# Mutating a minibinder against an antibiotic biosynthesis monooxygenase

The target was an antibiotic biosynthesis monooxygenase from Streptosporangiales.

Target sequence: MAATLMRIWRGWTRRSDADAYETYLLRTGLVGYTGVEGNRGVHMTRRDVGDNTEFCLVSLWDSWGAVRSFAGEDPALAVFYPEDDRFLVDRELVVSHYTIFDST

Starting binder: ERKVRLLRRMFRRLLEEGAEVAREKDPEREAAFLESIREMLSELGLNSAPREVADALLRIMRAVMRGRAEELSDEEIEEARRLAEEHIRRLR

Modelled complex:
Amino acid sequence: MAATLMRIWRGWTRRSDADAYETYLLRTGLVGYTGVEGNRGVHMTRRDVGDNTEFCLVSLWDSWGAVRSFAGEDPALAVFYPEDDRFLVDRELVVSHYTIFDST
Amino acid sequence: ERKVRLLRRMFRRLLEEGAEVAREKDPEREAAFLESIREMLSELGLNSAPREVADALLRIMRAVMRGRAEELSDEEIEEARRLAEEHIRRLR
Repeated sequence: MAATLMRIWRGWTRRSDADAYETYLLRTGLVGYTGVEGNRGVHMTRRDVGDNTEFCLVSLWDSWGAVRSFAGEDPALAVFYPEDDRFLVDRELVVSHYTIFDST
Repeated sequence: ERKVRLLRRMFRRLLEEGAEVAREKDPEREAAFLESIREMLSELGLNSAPREVADALLRIMRAVMRGRAEELSDEEIEEARRLAEEHIRRLR
């Protein structure tokens, strides 16, 4: 099935913590996305913004049901874990969702 | 001041309109509503926040979206608003 929803979340680390956070996301975060039925992929991206590094996680989903399986009963609200405090100096509160009307 | 009034307006919207949205149990409607709240948060400089401020705001928003706004005490609501206001002042 093709993805119908795009989910975008952003968080920021200090530049000095960015490589460690990237490794953390690849080691633990990636499995959380790909292990959910109805996930159609995730793009974990980064760019430097001033003294910080912005991480932007873009994930693709079949349905709101799949997103809820991943994110819980409040899928548009961010969920934070204790490990995030070691890295994130800033984090988005609301996770943006877009309906995919076309893809190639 | 102007941002303090906007912050209070955001809380009122969340507590009143959010309750209606929560009754529908529709994640697409929830996401659309929260996106409109995000726009107000952005204007306030609160679209993203450090842990303590983020936790306080998310506690309120989550309770509302779960249909439990009545379980929030006035003290909890004011604490979240106070933390947000203090953070807004720091951005200056």

Every structure here was computed, and every gain or loss in binding was a model's judgment of the interface, not a measurement.

## Design 1: Leu34→Glu

Let's begin on the binder's second helix, where Leu34 rested against the target's Ala76 and Leu77. Changing it to glutamate gave a predicted loss against the starting binder. The complex could not be modelled with confidence, plausibly because a charge suited that nonpolar patch poorly.

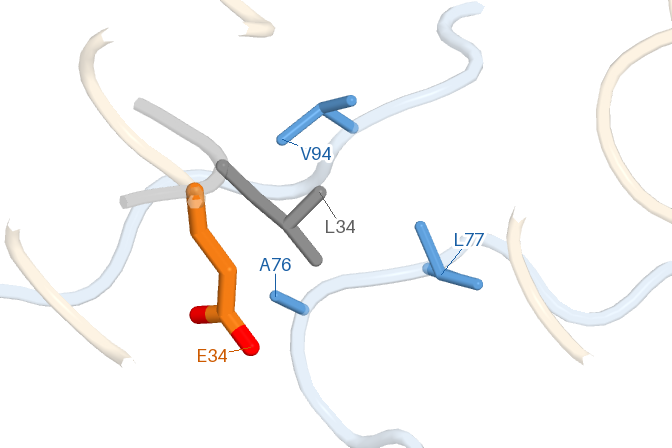
Leu34→Glu, with the old side chain gray, the new one orange, and target Ala76, Leu77 and Val94 blue. The close-ups each come from a single predicted structure, whose polar contacts are dashed; the discussion ignores those that don't recur across predictions.

## Design 2: Leu46→Ser

Leu46, in a binder loop, only grazed the target's Leu93. Serine there brought a large predicted loss and left the binder's placement uncertain. So faint a contact hardly explains this; perhaps leucine supported the loop itself.

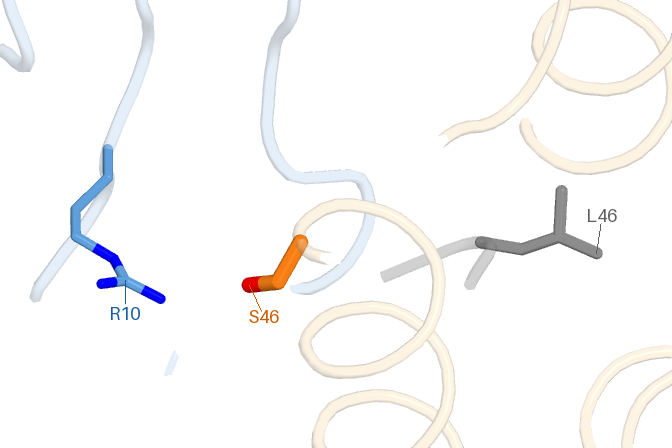
Leu46→Ser overlaid on the starting pose, with target Arg10.

## Design 3: Leu34→Arg

Back at Leu34, beside the target's Ala76 and Leu77, came arginine. The predicted loss was large, with no reliable binding arrangement. Both charges had now fared badly, suggesting that this patch needed a hydrophobic partner.

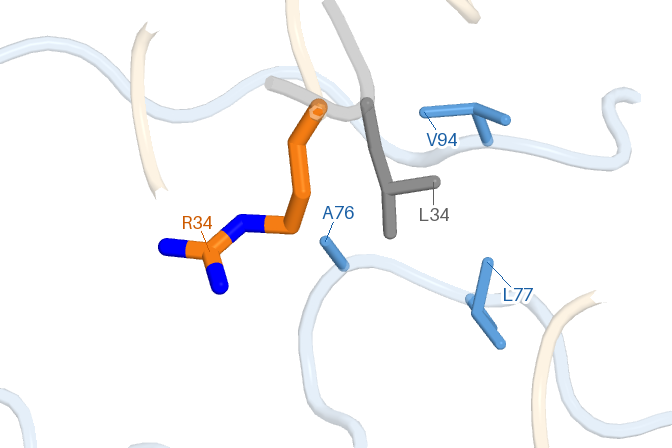
Leu34→Arg with target Ala76, Leu77 and Val94.

## Design 4: Ala49→Asp

The binder loop's Ala49 hydrogen-bonded through its backbone to Asp90 and Arg91 on a target strand. Aspartate produced a large predicted loss. No dependable complex emerged, possibly because the new carboxylate repelled Asp90 and upset the backbone pairing.

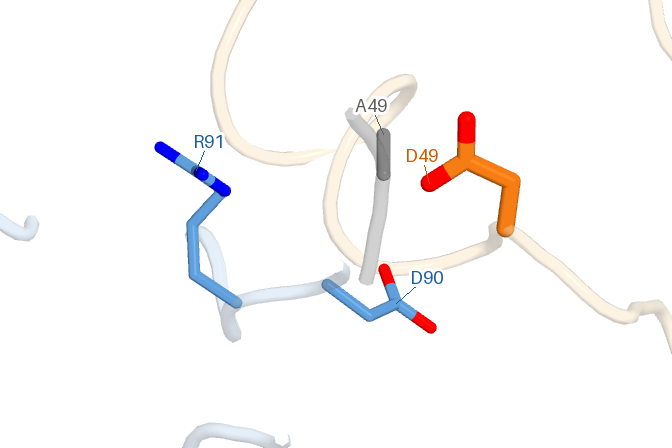
Ala49→Asp overlaid on the starting pose, with target Asp90 and Arg91.

## Design 5: Arg51→Met

On the binder's third helix, Arg51 formed a salt bridge with the target's Asp85 but also lay near its positively charged Arg91. Methionine delivered a predicted gain, and this design became the current lead. Met51 packed against both residues, so relief from repulsion probably outweighed the missing salt bridge.

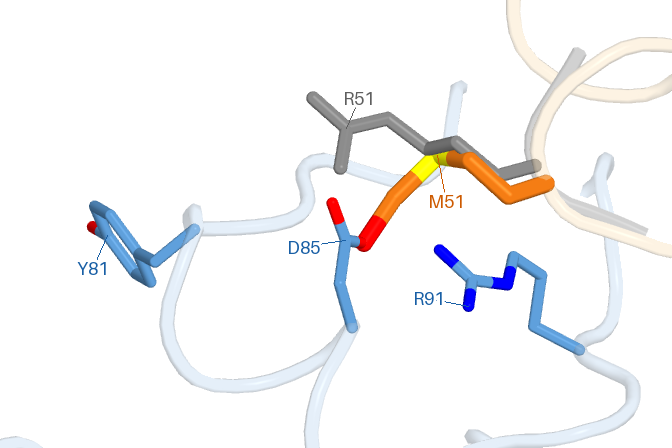
Arg51→Met with target Tyr81, Asp85 and Arg91.

## Design 6: Leu41→Phe and Arg66→Ser

Here phenylalanine replaced the second helix's Leu41, which brushed the target's Leu93 and Val94. Serine replaced the third helix's Arg66, salt-bridged to the target's Glu73 and Asp74. Together they caused a large predicted loss.

The binder shifted, with Phe41 against Leu93 and Ser66 scarcely reaching Asp74. Losing the salt bridges may have hurt, though this design alone could not apportion the blame.

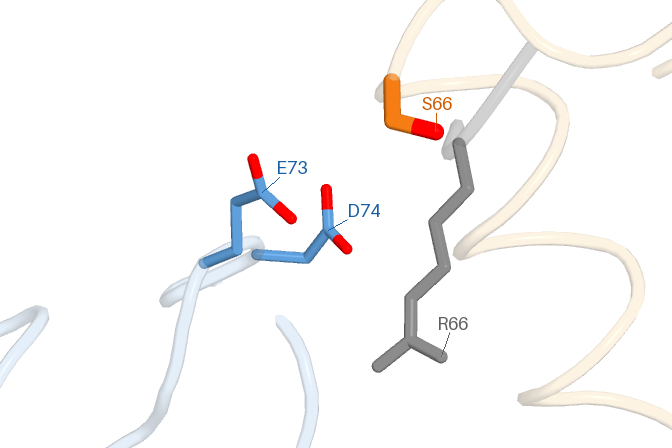
Arg66→Ser with target Glu73 and Asp74.

## Design 7: Glu28→Arg, Glu35→Trp and Ala54→Gln

Before these mutations, the second helix's Glu28 leaned on the target's Trp64, and its Glu35 hydrogen-bonded to the target's Ser96. Ala54, on the third helix, touched the target's Arg91. The result was a large predicted loss, without a trustworthy placement. All three side chains grew, so crowding was possible, but no single culprit could be identified.

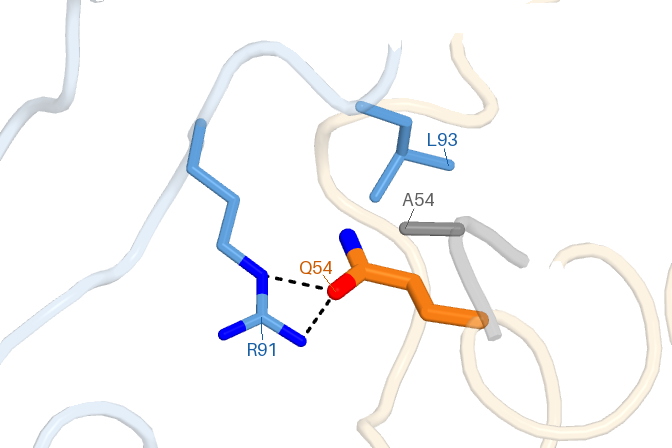
Ala54→Gln with target Arg91 and Leu93.

## Design 8: Arg38→Phe, Ser48→Leu and Met51→Lys

Arg38, on the second helix, lay against the target's Val94. The binder loop's Ser48 touched the target's Trp12 and Glu92 and hydrogen-bonded to its Asp90, while Met51 met the target's Asp85 and Arg91. Mutating all three led to a predicted loss.

The packing partners remained, but the loop lost hydrogen bonds to the target's Asp90 and Leu93. Lys51 restored both the Asp85 salt bridge and the positive charge near Arg91. Either the missing bonds or renewed repulsion could have contributed.

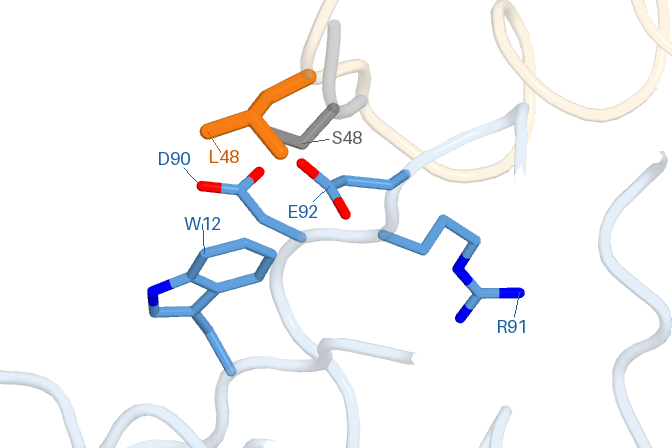
Ser48→Leu with target Trp12, Asp90, Arg91 and Glu92.

## Design 9: Leu41→Phe

Now Leu41, lightly touching the target's Leu93 and Val94, became phenylalanine on its own. This registered as a predicted loss. The ring packed on Leu93, but the binder's Asn47 lost its backbone bond to that residue, and some contacts with the target's Trp64 and Arg68 disappeared. The extra bulk apparently fitted this version of the binder poorly. Design 6 had fallen further, hinting that Ser66 carried its own cost.

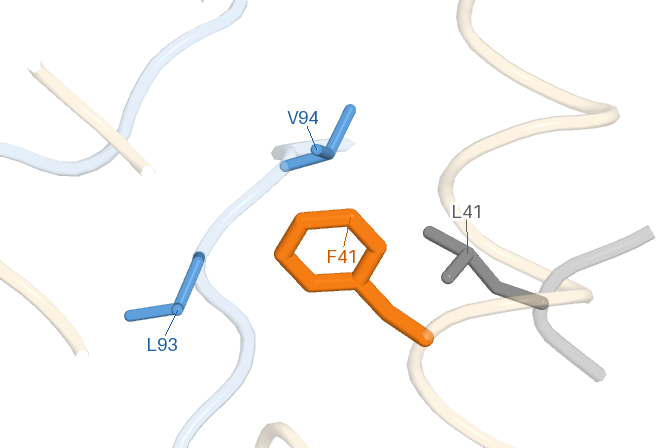
Leu41→Phe with target Leu93 and Val94.

## Design 10: Asp26→Gly, Pro27→Ser and Leu58→Arg

Asp26, in a binder loop, had no lasting target contact, while Pro27, on the second helix, sat against the target's Trp64 and Arg68. The third helix's Leu58 nestled among the target's Leu77, Phe80 and Leu93. A large predicted loss followed these mutations, and the binding geometry was unresolved. Putting charge into that hydrophobic cluster was a likely cause, although the other mutations might have loosened the backbone.

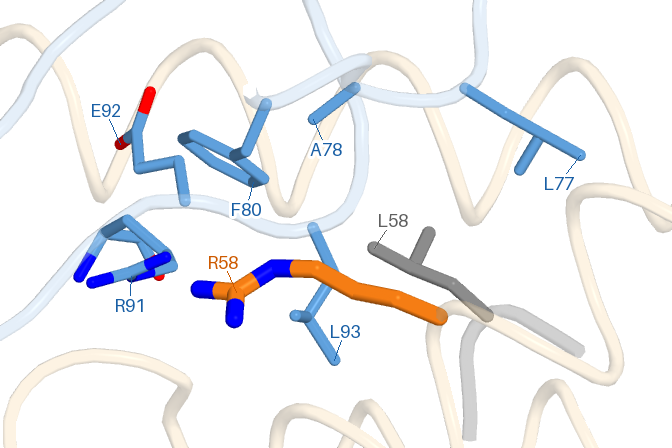
Leu58→Arg overlaid on the current lead's pose, with target residues including Leu77, Phe80 and Leu93.

## Design 11: Pro27→Asp, Glu28→Gln and Arg66→Asn

The binder's Pro27 and Glu28 both touched the target's Trp64, with Pro27 also reaching its Arg68. Arg66 paired with the target's Glu73 and Asp74. After these mutations, predicted binding was essentially unchanged, and the current lead stayed.

Asp27 gained a salt bridge to Arg68, Gln28 only skimmed Trp64, and Asn66 touched Glu73 and hydrogen-bonded to Asp74. The new polar contacts may have offset those given up.

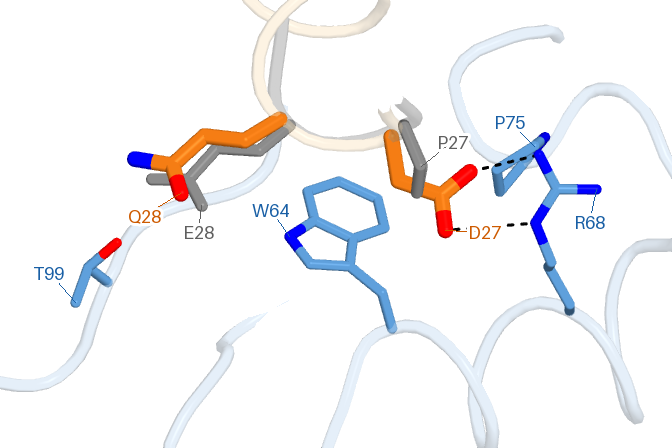
Pro27→Asp and Glu28→Gln with target Trp64, Arg68, Pro75 and Thr99.

## Design 12: Met61→Leu and Glu79→Arg

Met61, on the third helix, contacted the target's Leu77; Glu79, on the fourth, had no consistent target partner. This pair of mutations came out as a predicted loss. Leu61 still met Leu77 and Arg79 still had no partner, so the contacts offered no explanation.

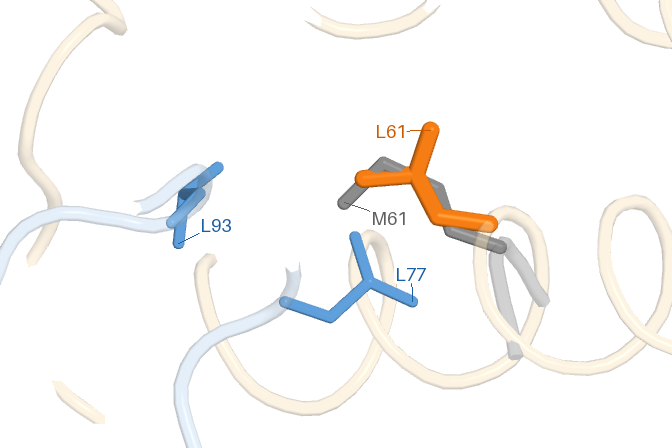
Met61→Leu with target Leu77 and Leu93.

## Design 13: Met10→Phe, Leu41→Phe and Ala69→Val

Leu41, at the fringe of the target's Leu93 and Val94, again became phenylalanine. Also mutated were the first helix's Met10 and a binder loop's Ala69, neither in regular contact with the target. The combination earned a predicted gain and became the current lead.

Phe41 now packed against both Leu93 and Val94. The binder shifted, giving up contacts with the target's Trp64 and Arg68, while its Asn47 gained hydrogen bonds to the target backbone at Arg91 and Leu93. Since Phe41 alone had been unfavorable, one or both companions may have reshaped the binder to accommodate it.

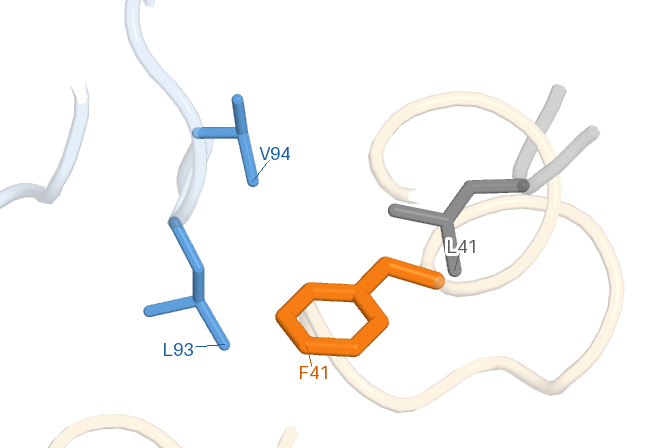
Leu41→Phe with target Leu93 and Val94.

## Design 14: Leu46→Lys

The binder's Leu46 still made only glancing contact with the target's Leu93. With lysine came a large predicted loss and no convincing complex. Serine had done likewise, supporting the idea that this loop relied on a hydrophobic residue for its shape.

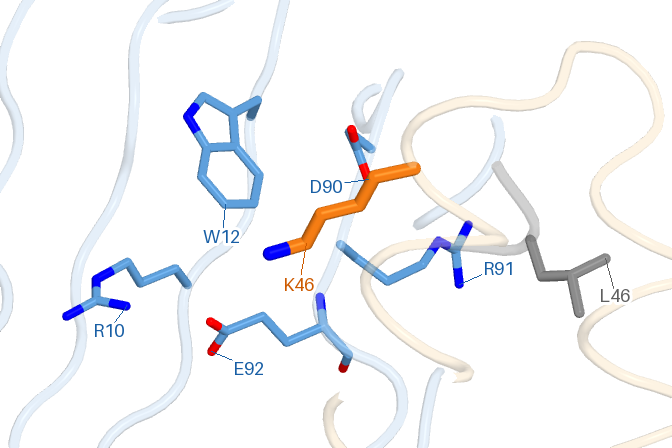
Leu46→Lys overlaid on the current lead's pose, with target Arg10, Trp12, Asp90, Arg91 and Glu92.

## Design 15: Arg62→Gly

Arg62, on the third helix, lay across the target's Asp74 and Leu77. Removing its side chain yielded a predicted gain, and glycine joined the current lead. Gly62 hardly reached either residue, but the binder's Arg38 gained a salt bridge to the target's Glu92, and Leu58 packed against the target's Leu93. Glycine usually destabilizes helices; here, shedding bulk perhaps let the surfaces settle together.

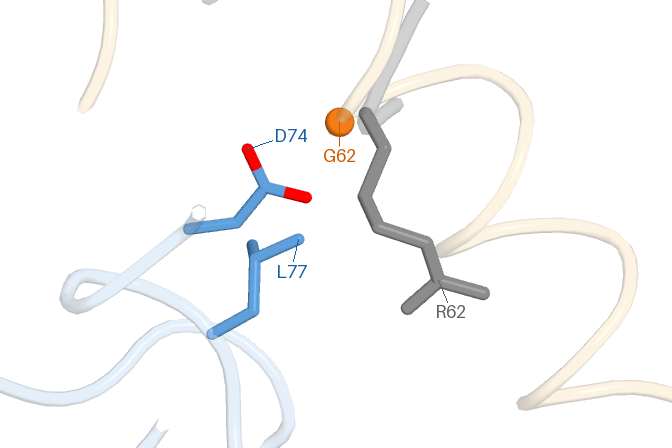
Arg62→Gly with target Asp74 and Leu77.

## Design 16: Met51→Ile

By now the binder's Met51 touched the target's Phe80 and Asp85, also hydrogen-bonding to Asp85 through its backbone. Isoleucine incurred a large predicted loss, and the binder could not be reliably placed. Hydrophobicity alone was apparently insufficient: this shorter, branched side chain may have lacked methionine's reach and flexibility.

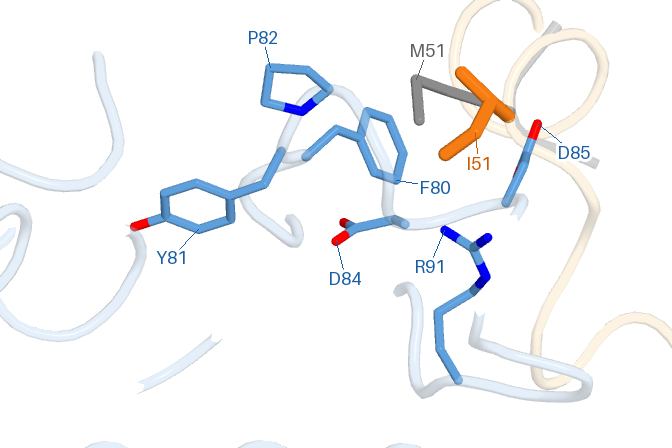
Met51→Ile overlaid on the current lead's pose, with target residues including Phe80, Asp85 and Arg91.

## Design 17: Asp55→Val and Met61→Leu

On the third helix, Asp55 just grazed the target's Phe80, and Met61 contacted the target's Leu77 and Val94. These mutations made for a predicted gain, and both entered the current lead.

Val55 packed against Phe80, while Leu61 kept only Leu77. A nonpolar neighbor probably suited the aromatic ring better than a carboxylate, though neither mutation was tested alone.

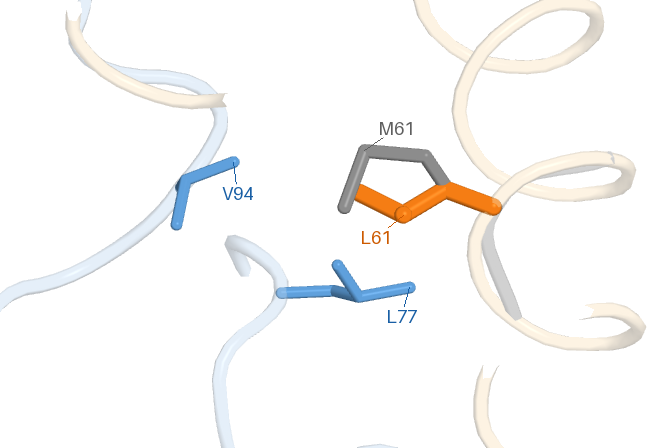
Met61→Leu with target Leu77 and Val94.

## Design 18: Leu58→Arg

The binder's Leu58, among the target's Leu77, Phe80 and Leu93, became arginine, this time unaccompanied. That meant a large predicted loss. Arg58 touched Leu77 and Phe80 and hydrogen-bonded to the backbone of the target's Ala78, but lost Leu93, while the binder's Phe41 lost the target's Val94. The new bond presumably could not repay the cost of a charge in this hydrophobic site.

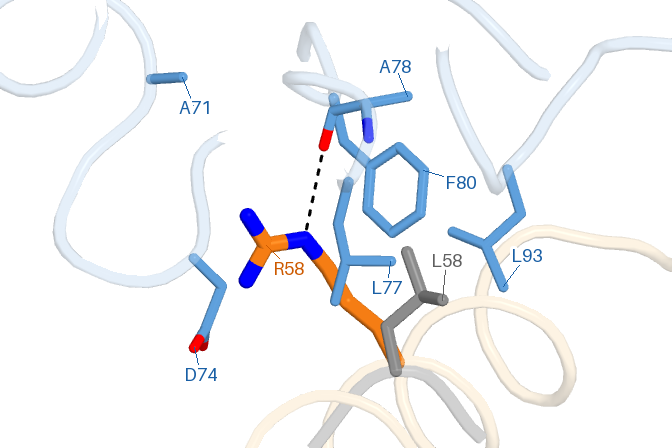
Leu58→Arg with target residues including Leu77, Ala78, Phe80 and Leu93.

## What this target wants from a binder

The best overall was design 17, a large predicted gain over the start, with a confidently modelled interface. It carried Met10→Phe, Leu41→Phe, Arg51→Met, Asp55→Val, Met61→Leu, Arg62→Gly and Ala69→Val.

Final binder: ERKVRLLRRFFRRLLEEGAEVAREKDPEREAAFLESIREMFSELGLNSAPMEVAVALLRILGAVMRGRVEELSDEEIEEARRLAEEHIRRLR

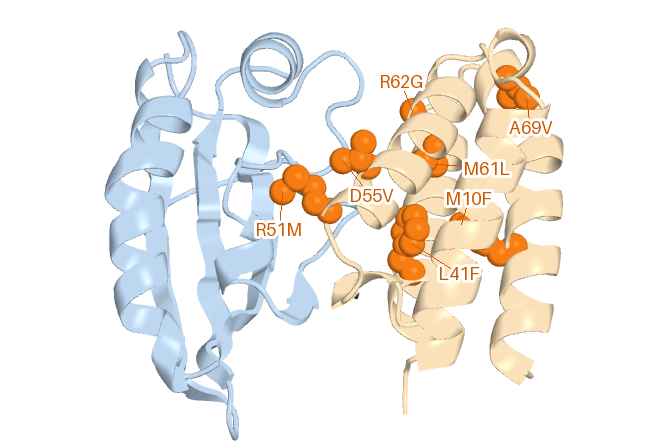
The final complex, with the target pale blue, the binder pale orange and the mutated side chains as orange spheres.

Above all, the predictions favored nonpolar cover for the target's Ala76, Leu77, Phe80, Leu93 and Val94, supplied by the binder's Leu34, Phe41, Ala54, Val55, Leu58 and Leu61. Phe41 was favored only alongside Phe10 and Val69. Among the residues tried, flexible, neutral methionine suited position 51, and tiny glycine suited 62.

Around that core, the binder's Asn47 paired backbones with the target's Arg91. Its Arg38 formed a salt bridge with the target's Glu92, as Arg66 did with the target's Glu73 and Asp74.

The predictions argued against charge at binder positions 34 and 58, polar replacements for Leu46, aspartate at 49 and isoleucine at 51.